Antibody substitutions against a Lar family restriction alleviation protein

A tyrosine, followed in its loop by a leucine and a proline, stood out at the site examined here, on a Lar family restriction alleviation protein from Bacteroidales. The binder was an antibody Fv. All structures and effects on binding came from computational prediction, not from measurement.

Target sequence: MNKKVILPCPFCGEIPVLERQYLPASLCLSCKNDNCYVNPAIEITVFCKQNSDGFTFAPQFEQHENEIIEKWNKRNV

Starting design: VH: EVQLVQSGGDLVQPGGSLRLSCAVSGFRLRKYVMTWVRQAPGRGLEWVSLITLVGSTFYADSVKGRFTISRDNSKNTLYLQMNSLRVEDTAVYYCARVSNYSGDFSNFDYWGQGTLVTVSS VL: DIQMTQSPSALSASVGDRVTITCQASQDIGNKVNWYQQKPGKAPKLLIYDNDKLHTGVPSRFSGGGSGTDFTFTISSLQPEDIATYYCHQYFSSSLTFGQGTKVELK

Backbone model:
């Protein structure tokens, strides 16, 4: 799968960080720069597939990665 | 240095309410997932609640609907509002920072000193 | 919920002994286990994260291993300051459950 390019933070210009979260099953994309006075962050939920035991879940992170990158990259003019 | 300083523990009657505070220093609260963990006297650790970077909140089934995690990033302070308290909520409550050493928010690398909440009639 | 079952619940050992604690998950959790140390009256302290990685400042006598459902925590040579209760903790999915703890005492 071709991962989209993550644009720099629109406030400080540093490279943001994409992270997987297990509780809740989500992706988070955020600016971690200590010198950024905004530190923007966004989060989306990811689908979970139910495991064969019927009550535990497997987060499907990879298929949502371009979705959160597109949201992060969107800049209003 | 990273510090988490807790306050707000008390003796309350069943059905009562209490708000715990966790003031942090040495890091910006807005940059970290934060969590509450409790430990009943003589018992093991039990996860209670978690708040994400964007403010999404999650709860153990045992406290869902009664407890509310929140934070004020401008005051660098995490809160746990506890309502409809029950005797089984009696525990030392710890706040903790969730850190990402491997790209996942998964380990609790710094903990507050704990505060005792006692629920008895 | 994923259950984490620790064994033994308590043990006694002498200074210099090798100590092994096990933790069994109710399902395959890959390497998503942390280990914490708690001394009486103190908050827990992170020792091992992501199954086998030492947290900063943790002595090298501590180690973790295993995968899937079976995990081990080892103190290669027990020291008096290692007397504590040890907890495994899973972060694979939704419930973030801890094992019930293993109390380590000096013989």
């Amino acid at each position: 799968m071709n991962k989209k390019v993550i644009l720099p933070c629109p406030f400080c210009g540093e490279i943001p960080v994409l992270e997987r979260q297990y509780l809740p099953a989500s992706l988070c994309l955020s600016c971690k720069n200590d010198n950024c006075y905004v530190n923007p962050a966004i989060e989306i939920t990811v689908f979970c597939k139910q495991n064969s035991d019927g009550f535990t879940f497997a987060p499907q992170f990879e298929q949502h990665e371009n979705e959160i990158i597109e949201k992060w990259n969107k800049r209003n003019v | 240095e990273v510090q988490l300083v807790q306050s707000g523990g008390d003796l309350v009657q069943p059905g009562g309410s209490l708000r715990l505070s966790c003031a942090v220093s040495g890091f910006r609260l807005r940059k970290y997932v934060m969590t509450w963990v409790r430990q009943a006297p003589g018992r093991g650790l039990e996860w209670v609640s978690l708040i994400t970077l964007v403010g999404s909140t999650f709860y153990a089934d045992s406290v869902k609907g009664r407890f509310t995690i929140s934070r004020d990033n401008s005051k660098n302070t995490l809160y746990l509002q506890m309502n409809s308290l029950r005797v089984e909520d009696t525990a030392v409550y710890y706040c903790a920072r969730v850190s990402n050493y491997s790209g996942d928010f998964s380990n609790f690398d710094y903990w507050g000193q704990g505060t005792l909440v006692t629920v008895s009639s | 919920d994923i259950q984490m079952t620790q064994s033994p619940s308590a043990l006694s050992a002498s200074v210099g002994d090798r100590v092994t604690i096990t933790c069994q998950a109710s399902q395959d959790i890959g390497n998503k286990v942390n280990w914490y140390q708690q001394k009486p009256g103190k908050a827990p302290k992170l020792l091992i994260y992501d199954n086998d990685k030492l947290h900063t400042g943790v002595p090298s006598r501590f180690s973790g291993g295993g995968s899937g459902t079976d995990f081990t925590f080892t103190i290669s040579s027990l020291q008096p300051e290692d007397i504590a209760t040890y907890y495994c903790h899973q972060y694979f999915s939704s419930s973030l459950t801890f094992g019930q703890g293993t109390k380590v005492e000096l013989k």

Numbering is sequential along each chain. Binder residues carry VH or VL, and all others belong to the target.

The starting design had no reliable pose, so no contacts could be assigned to the residues replaced in VH R30Q/F58L. This mutant ranked lower and was set aside. It too lacked a reliable pose, leaving the drop unexplained.

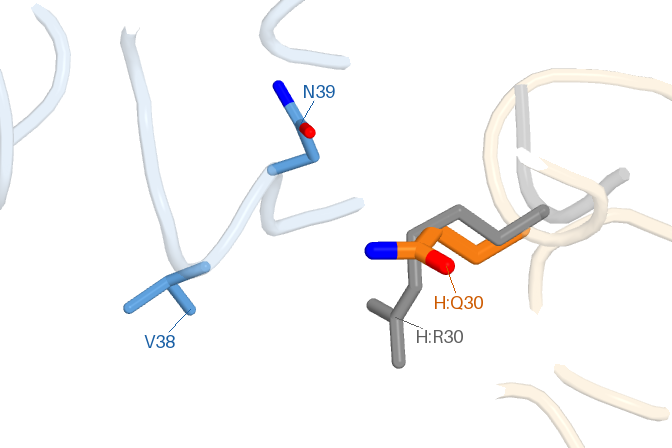
VH R30Q near target Val38 and Asn39, with the old side chain gray, the new one orange and target residues blue. Only one of the repeated predictions is pictured each time, with dashes for its possible hydrogen bonds; the text goes by what most predictions agree on, which may be fewer bonds.

VH R30T/D104P with VL Y91F altered three loops of the same unplaced design. Predicted affinity was lower, again without a trustworthy pose, and the starting sequence remained the working design.

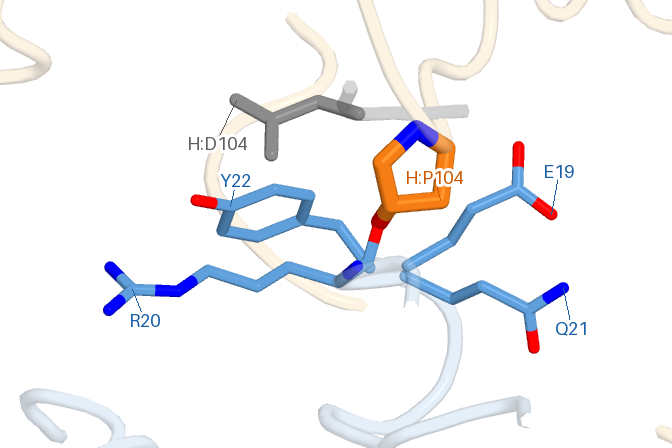
VH D104P beside target Glu19 to Tyr22.

VH K31H with VL K32H replaced a lysine of unknown contacts in each chain's first CDR. The pair was predicted to improve binding and became the working design. A credible pose emerged: VH His31 lay against Lys32 and hydrogen-bonded to it through the backbone, while VL His32 packed against and hydrogen-bonded to Tyr22. Either ring may have helped seat the antibody.

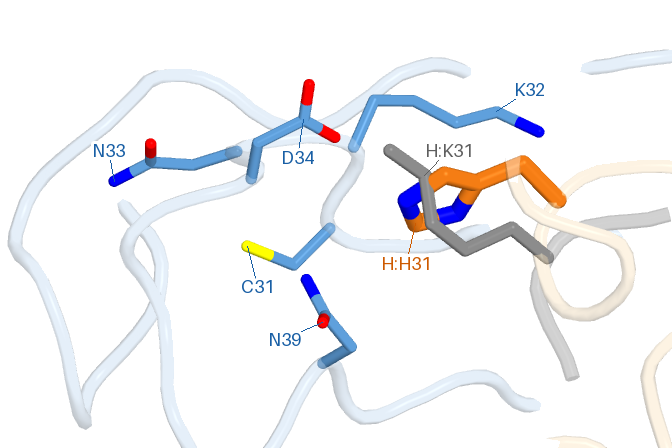
VH K31H with target Cys31 to Asp34 and Asn39.

VL L96V shortened a CDR-L3 side chain that rested on Leu23. It was expected to help and was kept. The valine only grazed Leu23, while VH Arg30 gained a hydrogen bond to the Val38 backbone. Less bulk perhaps let the antibody settle more favorably.

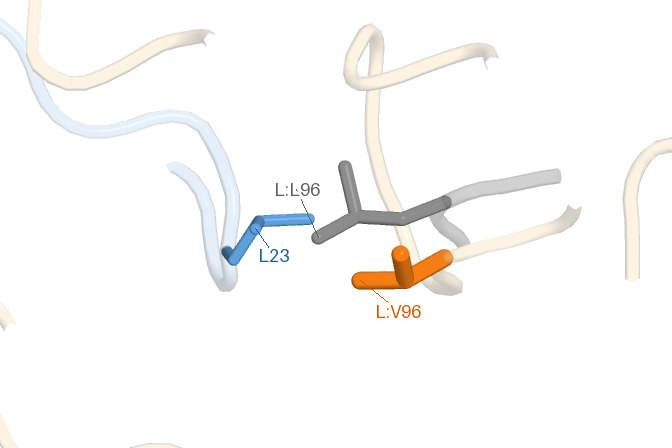
VL L96V beside target Leu23.

In VH V33R/F58Y/S106D, the old valine brushed Gln21, the phenylalanine lay on Pro24 and the serine grazed Tyr22. The mutant ranked higher, and all three substitutions were carried forward. VH Arg33 hydrogen-bonded to Gln21 and the Leu23 backbone, VH Asp106 bonded to the backbone of Tyr22 and Leu23, and VH Tyr58 stayed on Pro24. Satisfying the loop's polar backbone probably contributed, though this mutant could not apportion the credit.

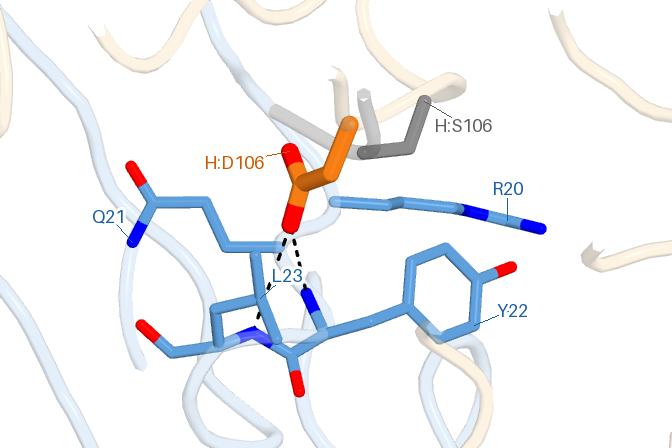
VH S106D alongside target Arg20 to Leu23.

VH S56N changed a CDR-H2 residue that scarcely reached Glu43. Predicted affinity was essentially unchanged, so the serine stayed. Asparagine was just as distant, suggesting a peripheral position.

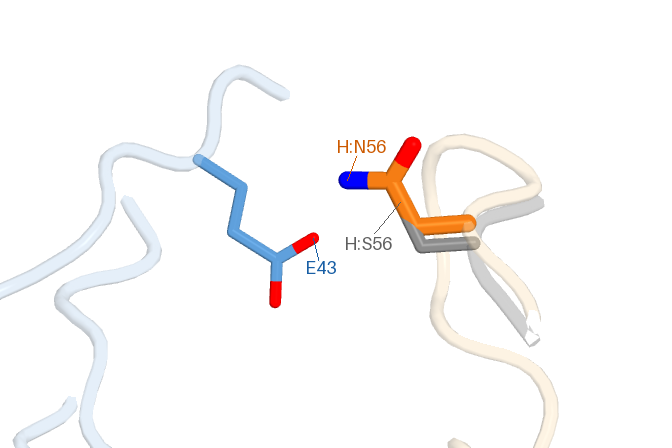
VH S56N near target Glu43.

VH D104E with VL S94M replaced an aspartate that lay on Arg20 and hydrogen-bonded to Tyr22, and a serine that skimmed Tyr22 and Pro24. Binding was predicted to improve, and both entered the working design. VH Glu104 largely let go of the target, whereas VL Met94 packed against Leu23 and Pro24. Covering that nonpolar pair was the likelier benefit, although neither substitution was tested alone.

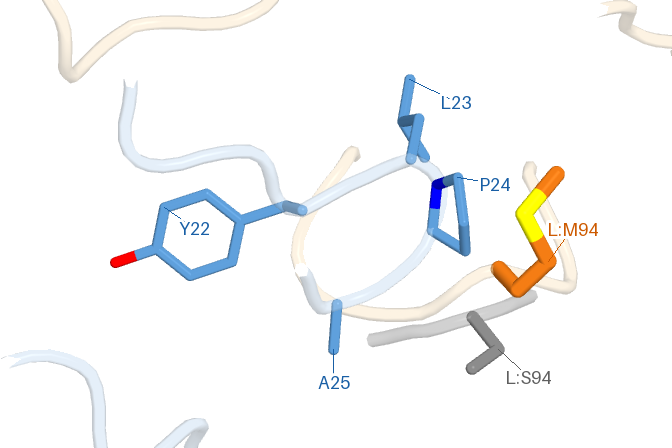
VL S94M with target Tyr22 to Ala25.

VH Y58E with VL F92I removed one ring from Pro24 and another from Thr56, Phe57 and Ala58. The mutant ranked about level and was not adopted. VH Glu58 still rested on Pro24, and VL Ile92 packed on Tyr22 instead. Neither ring seemed essential, unless opposing effects canceled.

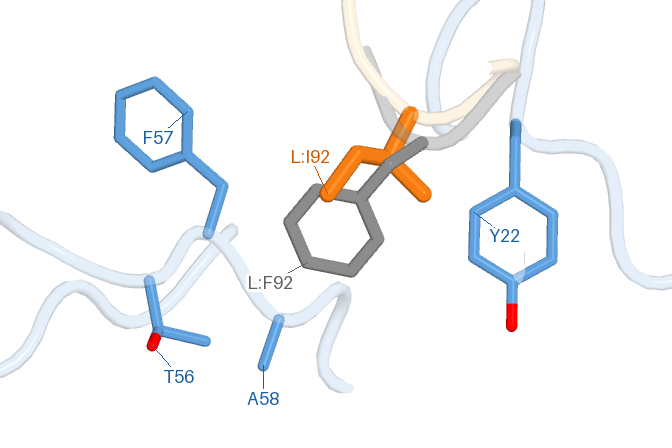
VL F92I among target Tyr22, Thr56, Phe57 and Ala58.

VH R30Y replaced the arginine that bonded to the Val38 backbone and lay against Asn39. It was expected to make little difference, and the arginine was retained. Tyrosine kept only the Asn39 packing, and VH Arg28 lost hydrogen bonds to Asn39 and the Asp34 backbone. Those bonds apparently mattered little.

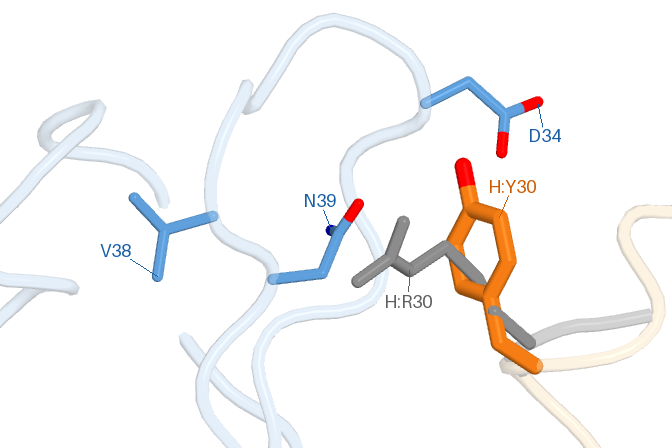
VH R30Y near target Asp34, Val38 and Asn39.

VH L50M/L53E changed two CDR-H2 leucines, the first resting on Leu23 and the second lightly touching Cys28, Ser30, Lys32 and Ala41. The pair was predicted to impair binding and was dropped. VH Met50 kept its contact. VH Glu53 formed a salt bridge with Lys32 and a hydrogen bond to Gln21, but sat close to Glu19 and Glu43. Repulsion may have outweighed those gains, along with the loss of the VH Arg28 salt bridge to Asp34 and the VH Arg33 bond to Gln21.

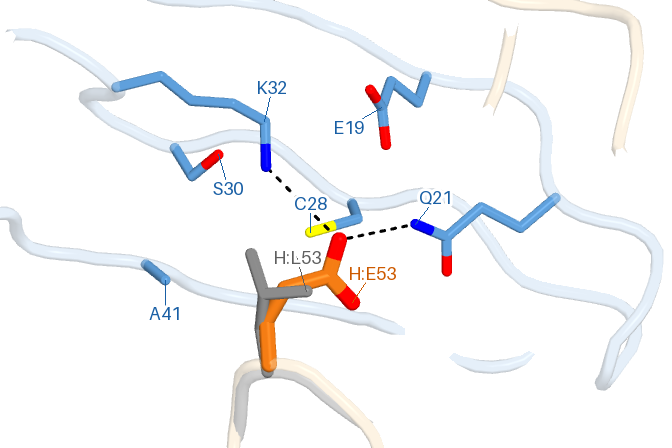
VH L53E among target Glu19, Gln21, Cys28, Ser30, Lys32 and Ala41.

VH H31Y enlarged a residue that packed against Lys32 and Asn39 and hydrogen-bonded to Lys32 and Asp34. Predicted affinity was higher, and the tyrosine joined the working design. It kept those contacts and added hydrogen bonds to the backbone from Lys32 to Asp34. A snugger fit against this loop, the new bonds, or both could have accounted for the gain.

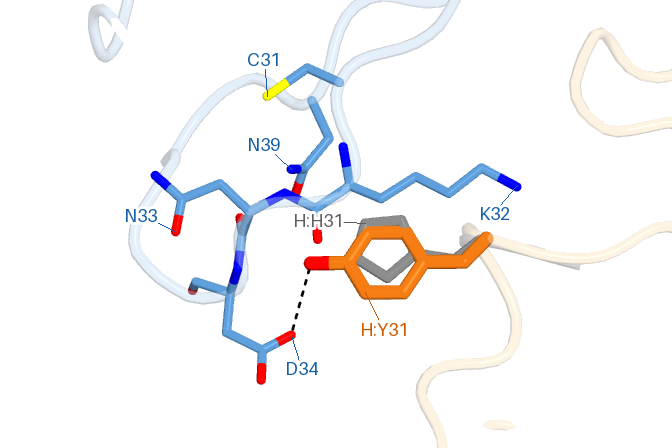
VH H31Y with target Cys31 to Asp34 and Asn39.

VL Y91D exchanged a ring lying against Tyr22 and Leu23 for a short acid. It was expected to hurt and was not kept. The aspartate hardly reached either residue, and probably left this nonpolar patch poorly covered.

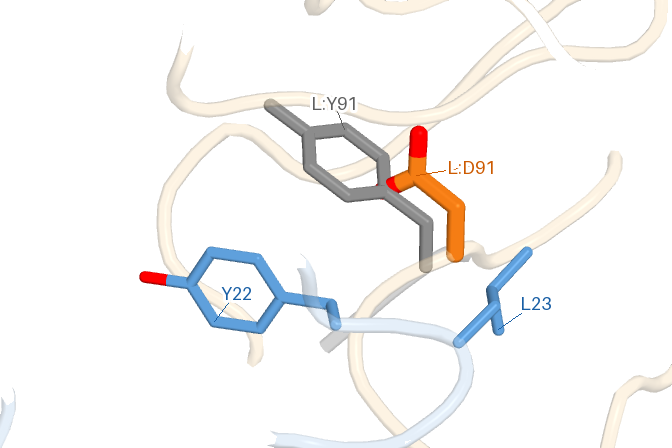
VL Y91D beside target Tyr22 and Leu23.

VH Y31I/S56Q replaced the tyrosine bonded along Lys32 to Asp34 and the serine near Glu43. The ranking barely moved, and the working design stood. VH Ile31 kept the backbone bond to Lys32 and the packing on Lys32 and Asn39, while VH Gln56 remained peripheral. Nonpolar packing could apparently substitute for the tyrosine's extra hydrogen bonds, at least in this pairing.

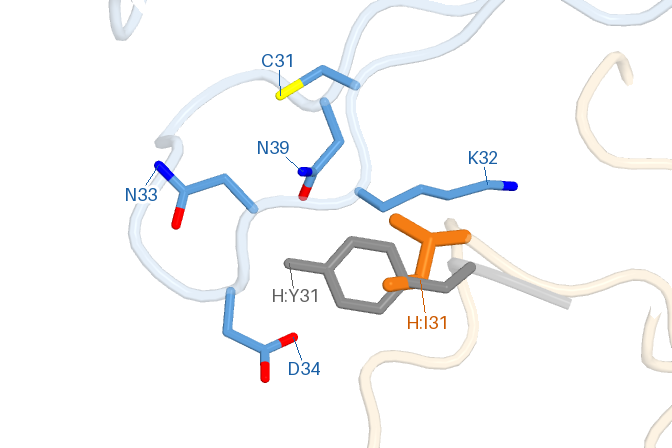
VH Y31I with target Cys31 to Asp34 and Asn39.

VL H32W put a larger ring in place of the histidine that packed against and hydrogen-bonded to Tyr22. Predicted affinity was far lower, so the histidine stayed. Tryptophan touched Tyr22 and Pro59 but lacked the hydrogen bond, and in CDR-H3, VH Asn100 lost its contact with Glu19 and VH Gly103 its backbone bond to Arg20. The added bulk may have disturbed the fit of that loop.

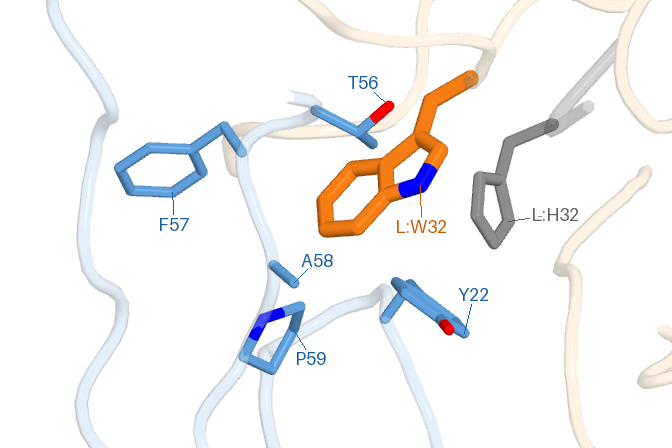
VL H32W with target Tyr22 and Thr56 to Pro59.

VH Y31G/D106Y removed the side chain lying along Lys32 to Asp34 and replaced the aspartate bonded to the Tyr22 and Leu23 backbone. The mutant ranked far lower and was discarded. No dependable pose remained, so either lost packing at VH position 31 or crowding at VH position 106 could have been responsible.

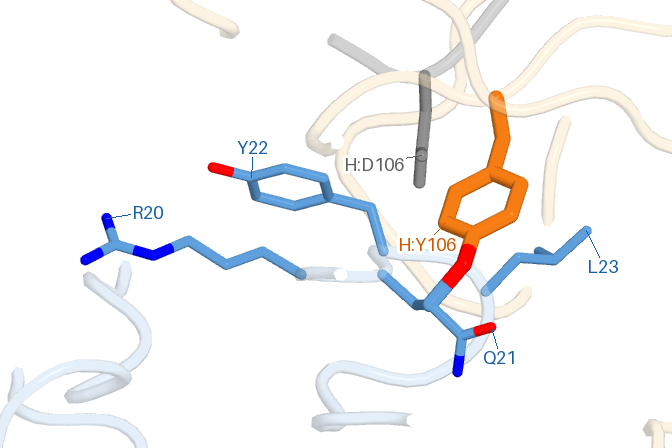
VH D106Y alongside target Arg20 to Leu23.

VH R28D with VL V96Y changed an arginine salt-bridged to Asp34 and a valine now resting on Leu23. The pair was predicted to impair binding severely and was rejected. It gave no reliable pose. An acid facing Asp34 and a large ring where valine had outranked leucine were both plausible causes.

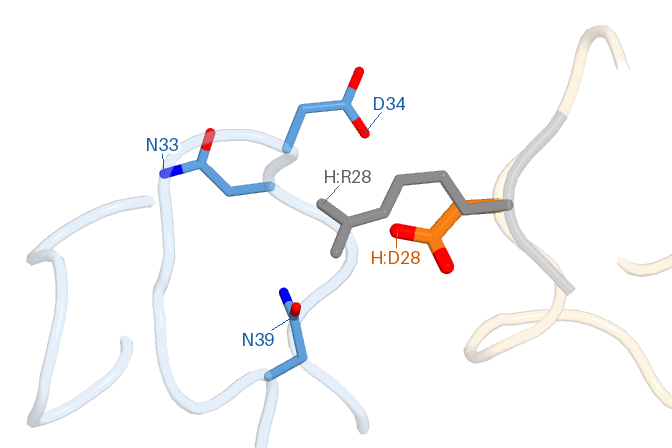
VH R28D, laid onto the earlier design's pose, near target Asn33, Asp34 and Asn39.

VH D106S restored the original serine in place of the aspartate that gripped the Tyr22 and Leu23 backbone. This was expected to hurt, and the aspartate was kept. Serine still touched both residues but hydrogen-bonded only to Tyr22, suggesting that the carboxylate's ability to bridge them was useful in its own right.

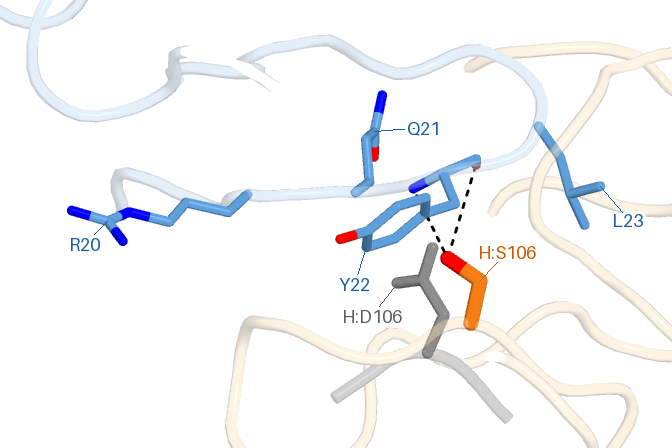
VH D106S alongside target Arg20 to Leu23.

The best design overall carried VH K31Y/V33R/F58Y/D104E/S106D and VL K32H/S94M/L96V. It ranked far higher than the start and had a confidently predicted interface.

Final design: VH: EVQLVQSGGDLVQPGGSLRLSCAVSGFRLRYYRMTWVRQAPGRGLEWVSLITLVGSTYYADSVKGRFTISRDNSKNTLYLQMNSLRVEDTAVYYCARVSNYSGEFDNFDYWGQGTLVTVSS VL: DIQMTQSPSALSASVGDRVTITCQASQDIGNHVNWYQQKPGKAPKLLIYDNDKLHTGVPSRFSGGGSGTDFTFTISSLQPEDIATYYCHQYFSMSVTFGQGTKVELK

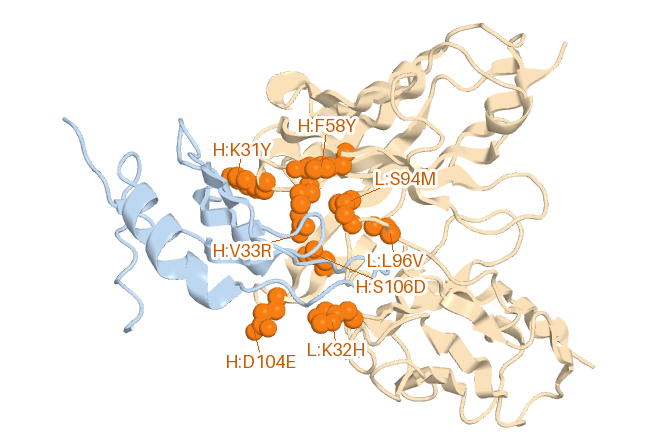
The final complex, with the target pale blue, the binder pale orange and side chains that differ from the start as orange spheres.

The predictions favored a binder that enclosed Tyr22, Leu23 and Pro24. That meant an aromatic ring at VL position 91, a compact hydrogen-bonding ring at VL position 32, a small nonpolar side chain at VL position 96 and probably a longer one at VL position 94. The same loop's backbone was best met by VH Asp106, with VH Arg33 also bonding to it and to Gln21. Around Lys32, Asp34 and Asn39, the predictions favored tyrosine at VH position 31, with isoleucine a possible alternative, and the best design paired VH Arg28 with Asp34. VH positions 30, 56 and 58 and VL position 92 appeared more tolerant.

The predictions argued against tryptophan at VL position 32, aspartate at VL position 91 and serine at VH position 106. Less certainly, because they came in pairs, they also disfavored acids at VH positions 28 and 53 near the target's own acids, glycine at VH position 31, and tyrosine at VH position 106 or VL position 96.